# Redesigning a Three-Sided Grip on a Transposase Domain, One Replacement at a Time

The target is the transposase IS200-like domain-containing protein from *Brevundimonas*, and the binder is a small protein of 79 residues.

Target sequence: MIPLAVKTLEYRSSITELVEQLNPALAITLAFNRDTTPDCAARDLRHLHARLDRMTLGPGWAKRVDHRTKYVAVIEHVDTNLHIHLALSCAPQFVEQIASAVAGIWKDMIPAGSVVVKAITDAPGWGRYISKAITPHTSALLLLP

Starting binder sequence: DDDDIDSFKKKLSKKEFKKLKDAFDAIKKFKDAANKKEKKEDVDKLEKNALLAILKALAYGGSPEYNEVAKEFLFFLLN

Predicted structure:
């Protein structure tokens, strides 16, 4: 039996390193402000992600896998008001466009929802923050593309 | 084990297959070291490397077939 605490630390360390390697530009908080589930939230995030990539890459976005935006996200507040905390990496020329557009896209998808967008100035700090919400037992709350 | 991952070669792009193969190899290195009861420090490093390789594979965002295999690797390692 491997001690859970040791595996949790290594899991969180790996998540932190992934976030650092993505070098994300934007921290985006997506609130639903209505009842939803982690499975539905994950699907909605994938739809948001696709819309952002279509906006930035154009109609051929799905074939340009290496050029798509990347993200690491965590679901929080599952039982009260489910939020997705998203760290998004994209080409520098798209940062302002995405930051300006994400709230409108989210509102179109989730009329009750709200968005907070911030520039990331401390990627290691964001990595440590996101990893604290995750254990091997709550791995489903970590969302990747 | 190599036969299992090779069965996906025709269903995946070359890049997708390489990412899954890298994660699979990292998992094998970890398991082999743990089974041989190598030094805890070395085993922990291999566990982290396997976890990171799986997370990188998931973050790539490939085809549905690719994503399902990457999720299976994570589930298997965490349980």

Every structure and every outcome below is computed by a prediction model, not measured, so real binding may turn out differently.

## Y60F

Y60 sits on the binder's helix 3, and this mutant swaps it for phenylalanine. Summary for Y60F: a predicted setback against the starting design, plain but not large. In the starting design, Y60 lies against the target's V65, and its backbone hydrogen-bonds to the target's K70. The model settles on no clear position for F60. Phenylalanine keeps the ring and loses only the hydroxyl, and neither of the old contacts depends on that group, so the contacts don't explain the drop. Y60 stays.

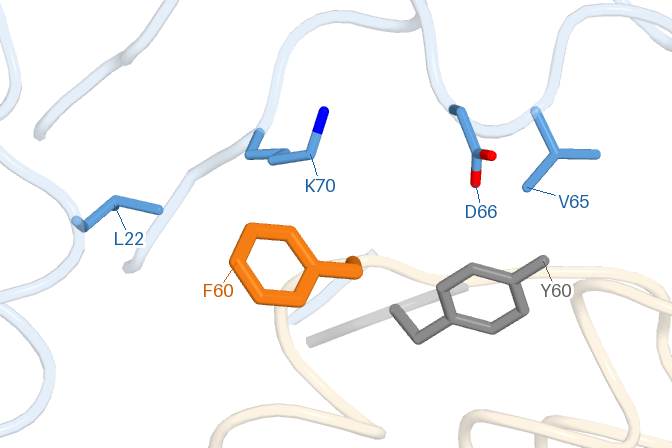
Close-up of Y60F, with the old side chain in gray, the new one in orange and the target's L22, V65, D66 and K70 in blue. Throughout, dashed lines are the polar contacts of just the one model drawn; the description keeps to bonds found in a majority of the models.

## L55M

L55 is also on helix 3 of the binder. In the L55M variant, the binder's hold on the target is predicted to be far weaker than in the best design so far. L55 nestles against the target's Y11, S14 and I15, while M55 has no position the model is sure of. Both side chains are greasy, so polarity is not the issue. A likely reason is shape: methionine is longer and more flexible, and may fill this spot less neatly. L55 is kept.

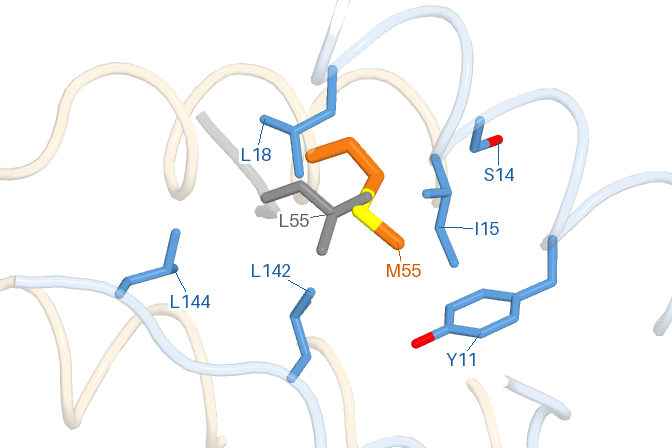
Close-up of L55M beside the target's Y11, S14, I15, L18, L142 and L144.

## D44N

Here an aspartate on the binder's helix 3 becomes asparagine, nearly the same size but uncharged. The binder bearing D44N is predicted to stick to the target far better than the best design so far. D44 holds its negative charge close to another, the target's E10. N44 rests against E10 instead, probably helped by the end of that repulsion. Elsewhere, the binder's F30 and E47 both gain contact with the target's I2, while K48 gives up a hydrogen bond to S13. D44N is carried forward.

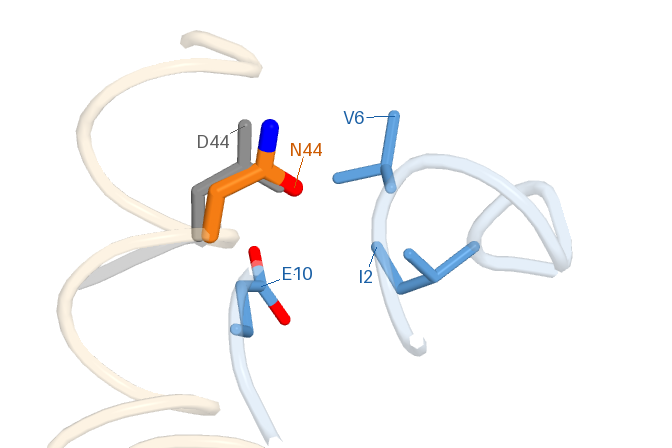
Close-up of D44N, with the target's I2, V6 and E10.

## K56I + P64A

This mutant makes two replacements, K56I on helix 3 and P64A on helix 4. Summary for K56I + P64A: a large predicted setback against the best design so far. K56 hydrogen-bonds to the target's Q21. Isoleucine's side chain cannot do that, and I56 only grazes L18 and Q21. Position 64 has no steady contact with the target before or after. Other binder residues shift too: F30 and E47 lose I2, and N44 loses E10, despite new contacts from L51, A59 and Y60. The lost hydrogen bond may matter, but the two replacements were never separated. Neither is kept.

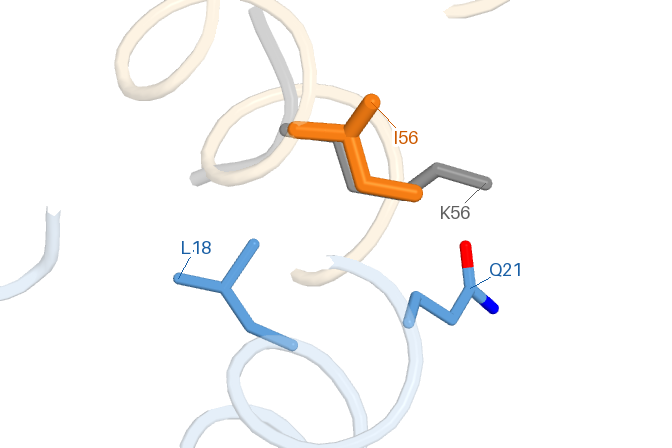
Close-up of K56I, with the target's L18 and Q21.

## L77E + N79Y

Both replacements fall at the binder's tail end: L77E on helix 4 and N79Y in the loop after it. In the L77E + N79Y variant, the binder's hold on the target is predicted to be far weaker than in the best design so far. L77 reaches the target's K7 through a backbone hydrogen bond, and N79 lies only at the edge of K7. Neither new side chain has a dependable position. A glutamate near a lysine might look attractive on charge alone, yet the pair fares badly, and the contacts don't show which replacement is responsible. Both are dropped.

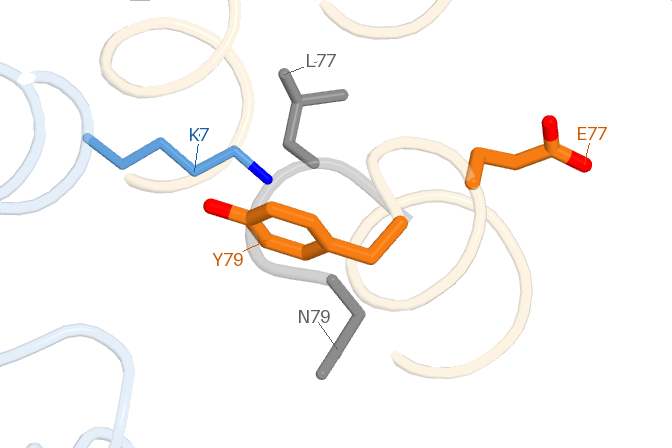
Close-up of N79Y and L77E, with the target's K7.

## N79T

Now the same loop position changes alone, to the smaller threonine. The binder bearing N79T is predicted to stick to the target far worse than the best design so far. T79 skirts K7 much as N79 does, so nothing at the site itself accounts for the fall. The visible losses are elsewhere: the binder's E47 parts from I2 and E10, and L55 from Y11. Why a change in the tail would go with these is unclear. N79 remains.

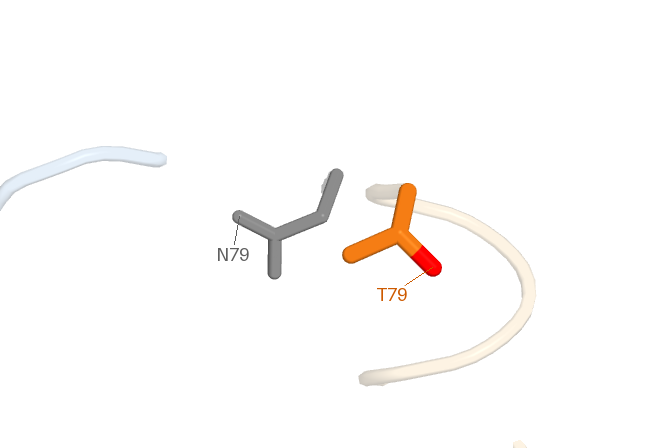
Close-up of N79T, where no target residue is near enough to be drawn.

## F30Y + N67D

F30Y is on the binder's helix 2 and N67D on helix 4. Summary for F30Y + N67D: a large predicted setback against the best design so far. F30 rests on the target's I2, but Y30 finds no steady partner. Tyrosine's added hydroxyl may be a poor match for so greasy a neighbor. D67 brushes P145 just as N67 does. N44 and E47 also lose their contacts with E10, and E47 its contact with I2, though K48 regains its hydrogen bond to S13. The blame can't be divided between the two, and neither is adopted.

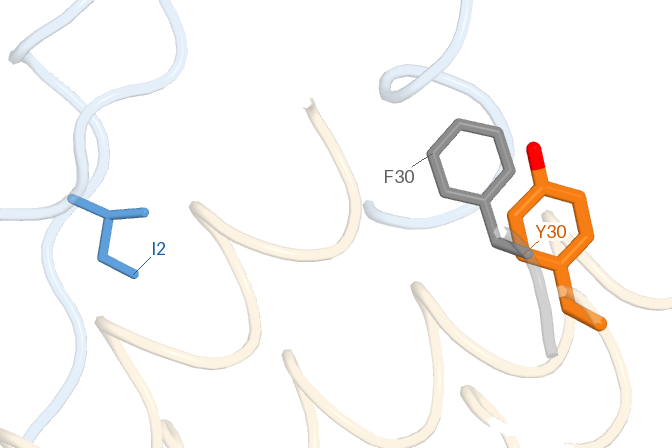
Close-up of F30Y, with the target's I2.

## Y60F, now alongside N44

The first replacement returns, this time in the design that carries N44. In this Y60F variant, the binder's hold on the target is predicted to be far weaker than in the best design so far. Y60 now has a hydrogen bond to the target's D66, besides its contact with V65 and its backbone bond to K70. Phenylalanine has no hydroxyl with which to replace that bond to D66, which may be why the loss is larger this time. F60 again has no clear position. Y60 stays.

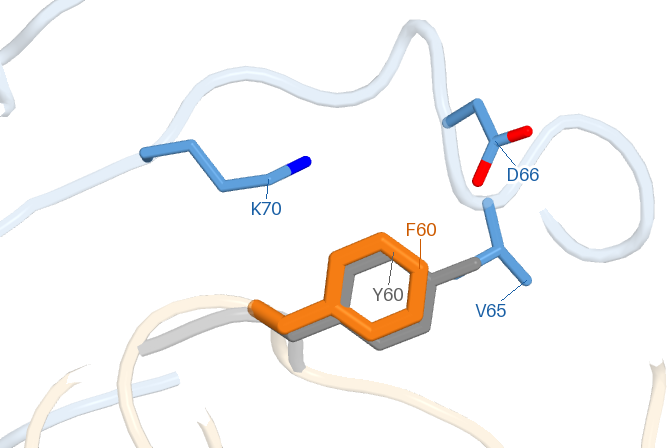
Close-up of Y60F in the design carrying N44, with the target's V65, D66 and K70.

## N67S

N67, on helix 4 of the binder, becomes the smaller serine. The binder bearing N67S is predicted to stick to the target worse than the best design so far, by a plain margin. N67 only brushes the target's P145, and S67 loses even that, perhaps because it is shorter. The binder's E47 also leaves I2, and K48 leaves E10 while regaining its bond to S13. So light an original contact explains little by itself. N67 is kept.

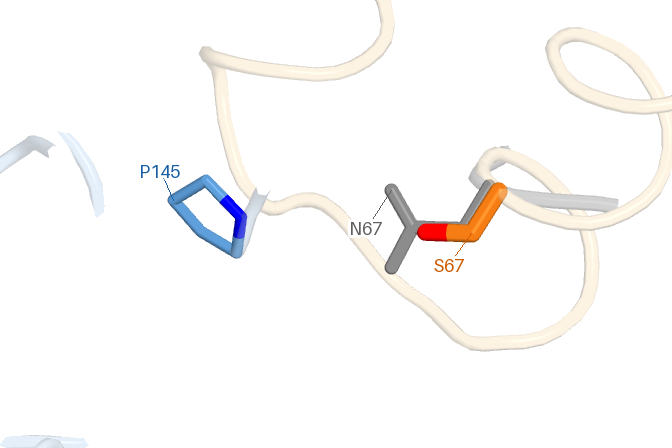
Close-up of N67S, with the target's P145.

## N79L

The tail loop is tested once more, with a greasy side chain. Summary for N79L: a large predicted setback against the best design so far. N79 makes only slight contact with K7, and L79 has no position the model trusts. Leucine offers nothing polar, but threonine does and fared badly too, so polarity alone is not the answer. The contacts leave this one unexplained, and N79 remains.

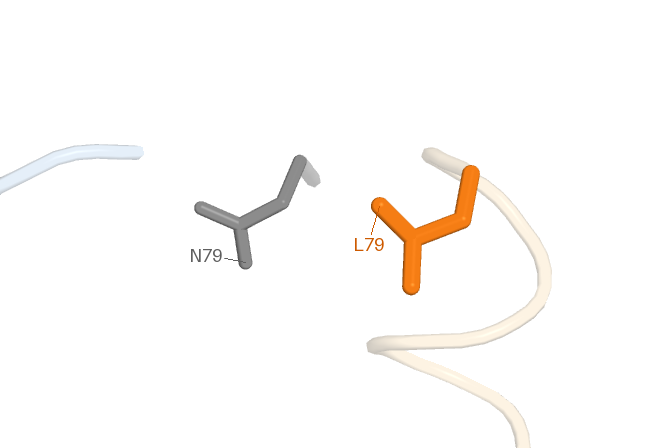
Close-up of N79L, with the variant laid onto the earlier design's pose and no target residue near enough to be drawn.

## E47D + L74Y

E47D shortens an acid on helix 3, and L74Y puts a bulky ring on helix 4. In the E47D + L74Y variant, the binder's hold on the target is predicted to be far weaker than in the best design so far. E47 touches the target's I2 and E10, with its negative charge uncomfortably near E10's, and L74 lies against Y11. Neither new residue has a reliable position. Aspartate keeps the awkward charge, and tyrosine may be too large for leucine's place, but the two were not tested apart. Both are rejected.

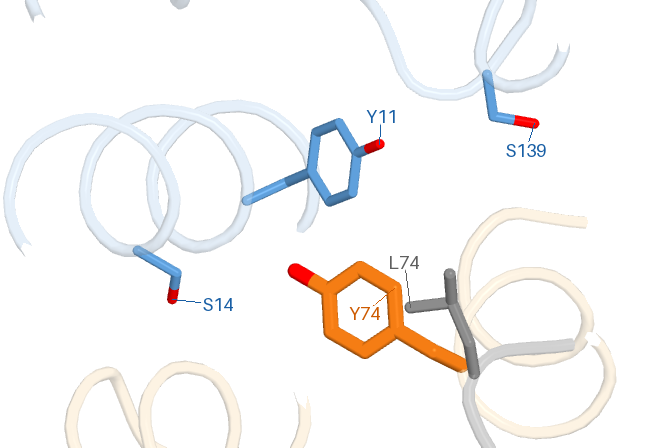
Close-up of L74Y, with the target's Y11, S14 and S139.

## K15N

K15, on the binder's helix 2, becomes asparagine. The binder bearing K15N is predicted to stick to the target far worse than the best design so far. K15 forms a salt bridge with the target's D66. N15 still hydrogen-bonds to D66, but it carries no charge, and that probably makes it a poorer partner for an acid. The binder's F30 and E47 also lose I2, and K48 loses E10. K15 stays.

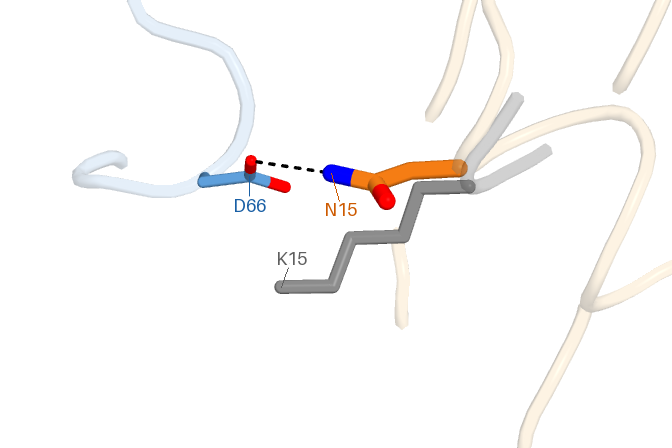
Close-up of K15N, with the target's D66.

## F8W + N44D

This mutant joins F8W on helix 1 to N44D, which restores the original acid on helix 3. Summary for F8W + N44D: a large predicted setback against the best design so far. Position 8 has no steady contact with the target either way. D44 again sets a negative charge near E10, which fits the earlier gain from removing it, although F8W may contribute. The binder's E47, K48 and L52 each lose a contact as well. N44 and F8 are retained.

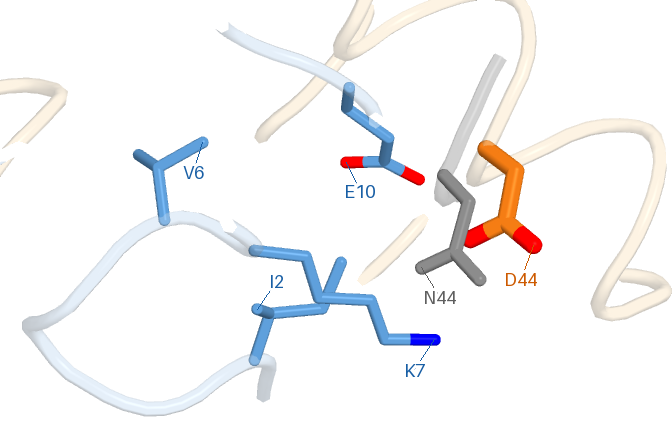
Close-up of N44D, with the target's I2, V6, K7 and E10.

## I54V + A59V

Both replacements are on helix 3 and both introduce valine. In the I54V + A59V variant, the binder's hold on the target is predicted to be stronger than in the best design so far, by a plain margin. Position 54 has no steady contact with the target before or after. A59 touches only L18, while the larger V59 also reaches K70 and L144. That extra greasy surface may help, though I54V was never tested alone. Both are carried forward.

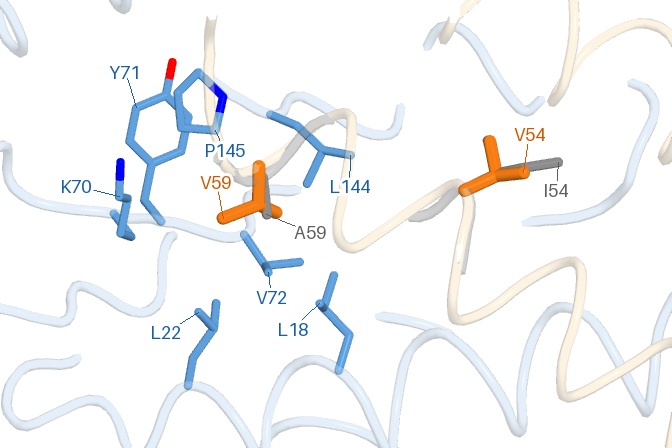
Close-up of A59V and I54V, with the target's L18, L22, K70, Y71, V72, L144 and P145.

## E47L

The acid at position 47 on helix 3 gives way to leucine. The binder bearing E47L is predicted to stick to the target better than the best design so far, again by a plain margin. E47 lies against I2 and E10; L47 lies against K7 and E10, and the neighboring N44 gains V6. Leucine takes a negative charge away from E10's side, which is the likeliest benefit. E47L is carried forward.

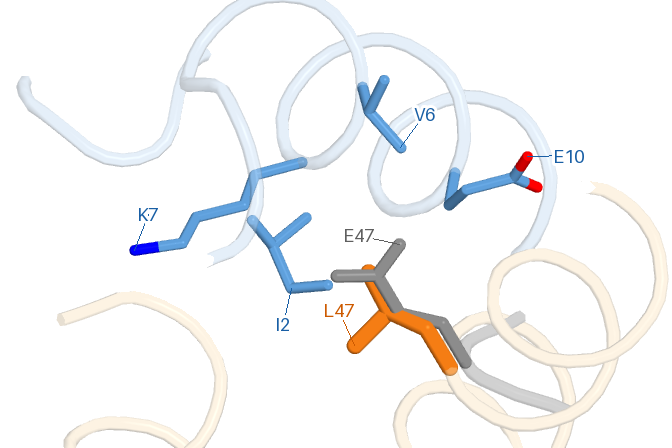
Close-up of E47L, with the target's I2, V6, K7 and E10.

## A34V

A34, on helix 2, becomes the slightly larger valine. Summary for A34V: a neutral change, with predicted binding about the same as in the best design so far. A34 has no steady contact with the target, and V34 merely grazes I2, perhaps too lightly to matter. A34 is kept.

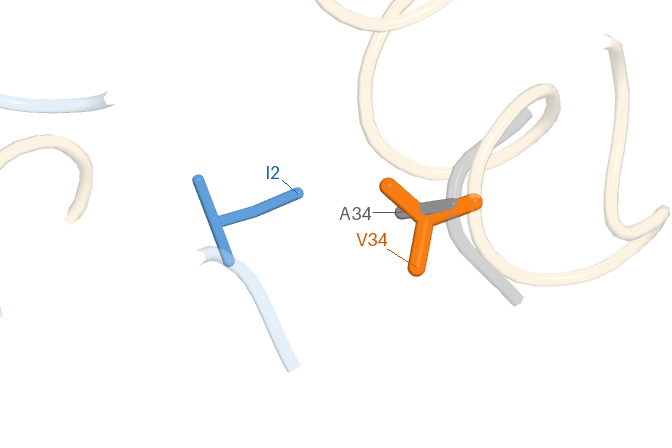
Close-up of A34V, with the target's I2.

## The final design

The overall best is the design carrying D44N, I54V, A59V and E47L, predicted to bind far better than the starting one.

Final binder sequence: DDDDIDSFKKKLSKKEFKKLKDAFDAIKKFKDAANKKEKKEDVNKLLKNALLAVLKALVYGGSPEYNEVAKEFLFFLLN

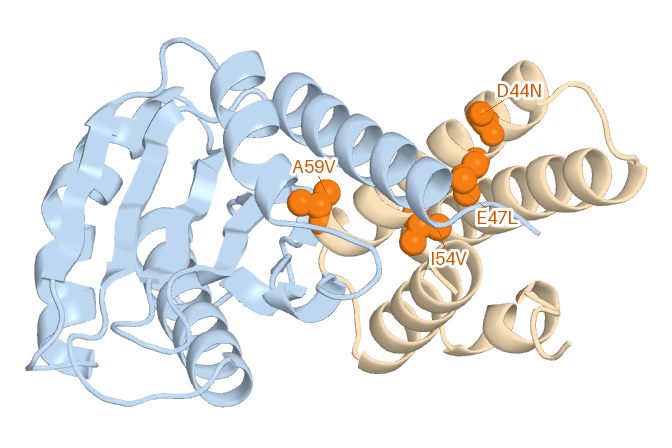
The whole final complex, with the target in pale blue, the binder in pale orange and the side chains that differ from the start as orange spheres.

## What this target wants from a binder

The predictions favor a binder whose helix 3 carries most of the interface. Near the target's E10, positions 44 and 47 do best without a negative charge: asparagine at 44 and leucine at 47. Restoring the acid at 44, or shortening the one at 47, went with large losses, though each came with a second replacement.

Greasy contacts need the right shape. Leucine at 55 suits the target's Y11, S14, I15 and L18, and methionine does not replace it. Valine at 59 appears useful, with I54V sharing the credit. Phenylalanine at 30 meets I2, and tyrosine there is a doubtful choice. L51, L52, L58 and L78 also make greasy contacts, but were never varied.

Polar partners matter at the edges. Position 15 wants lysine's positive charge for D66, position 60 wants tyrosine with its hydroxyl, and lysine at 56 appears worth keeping for Q21. K48, which pairs with E17, is untested.

Finally, leave N79 alone: every replacement tried there came with a large predicted loss, for reasons the contacts don't reveal. N67 also seems best left in place, even though it scarcely meets the target.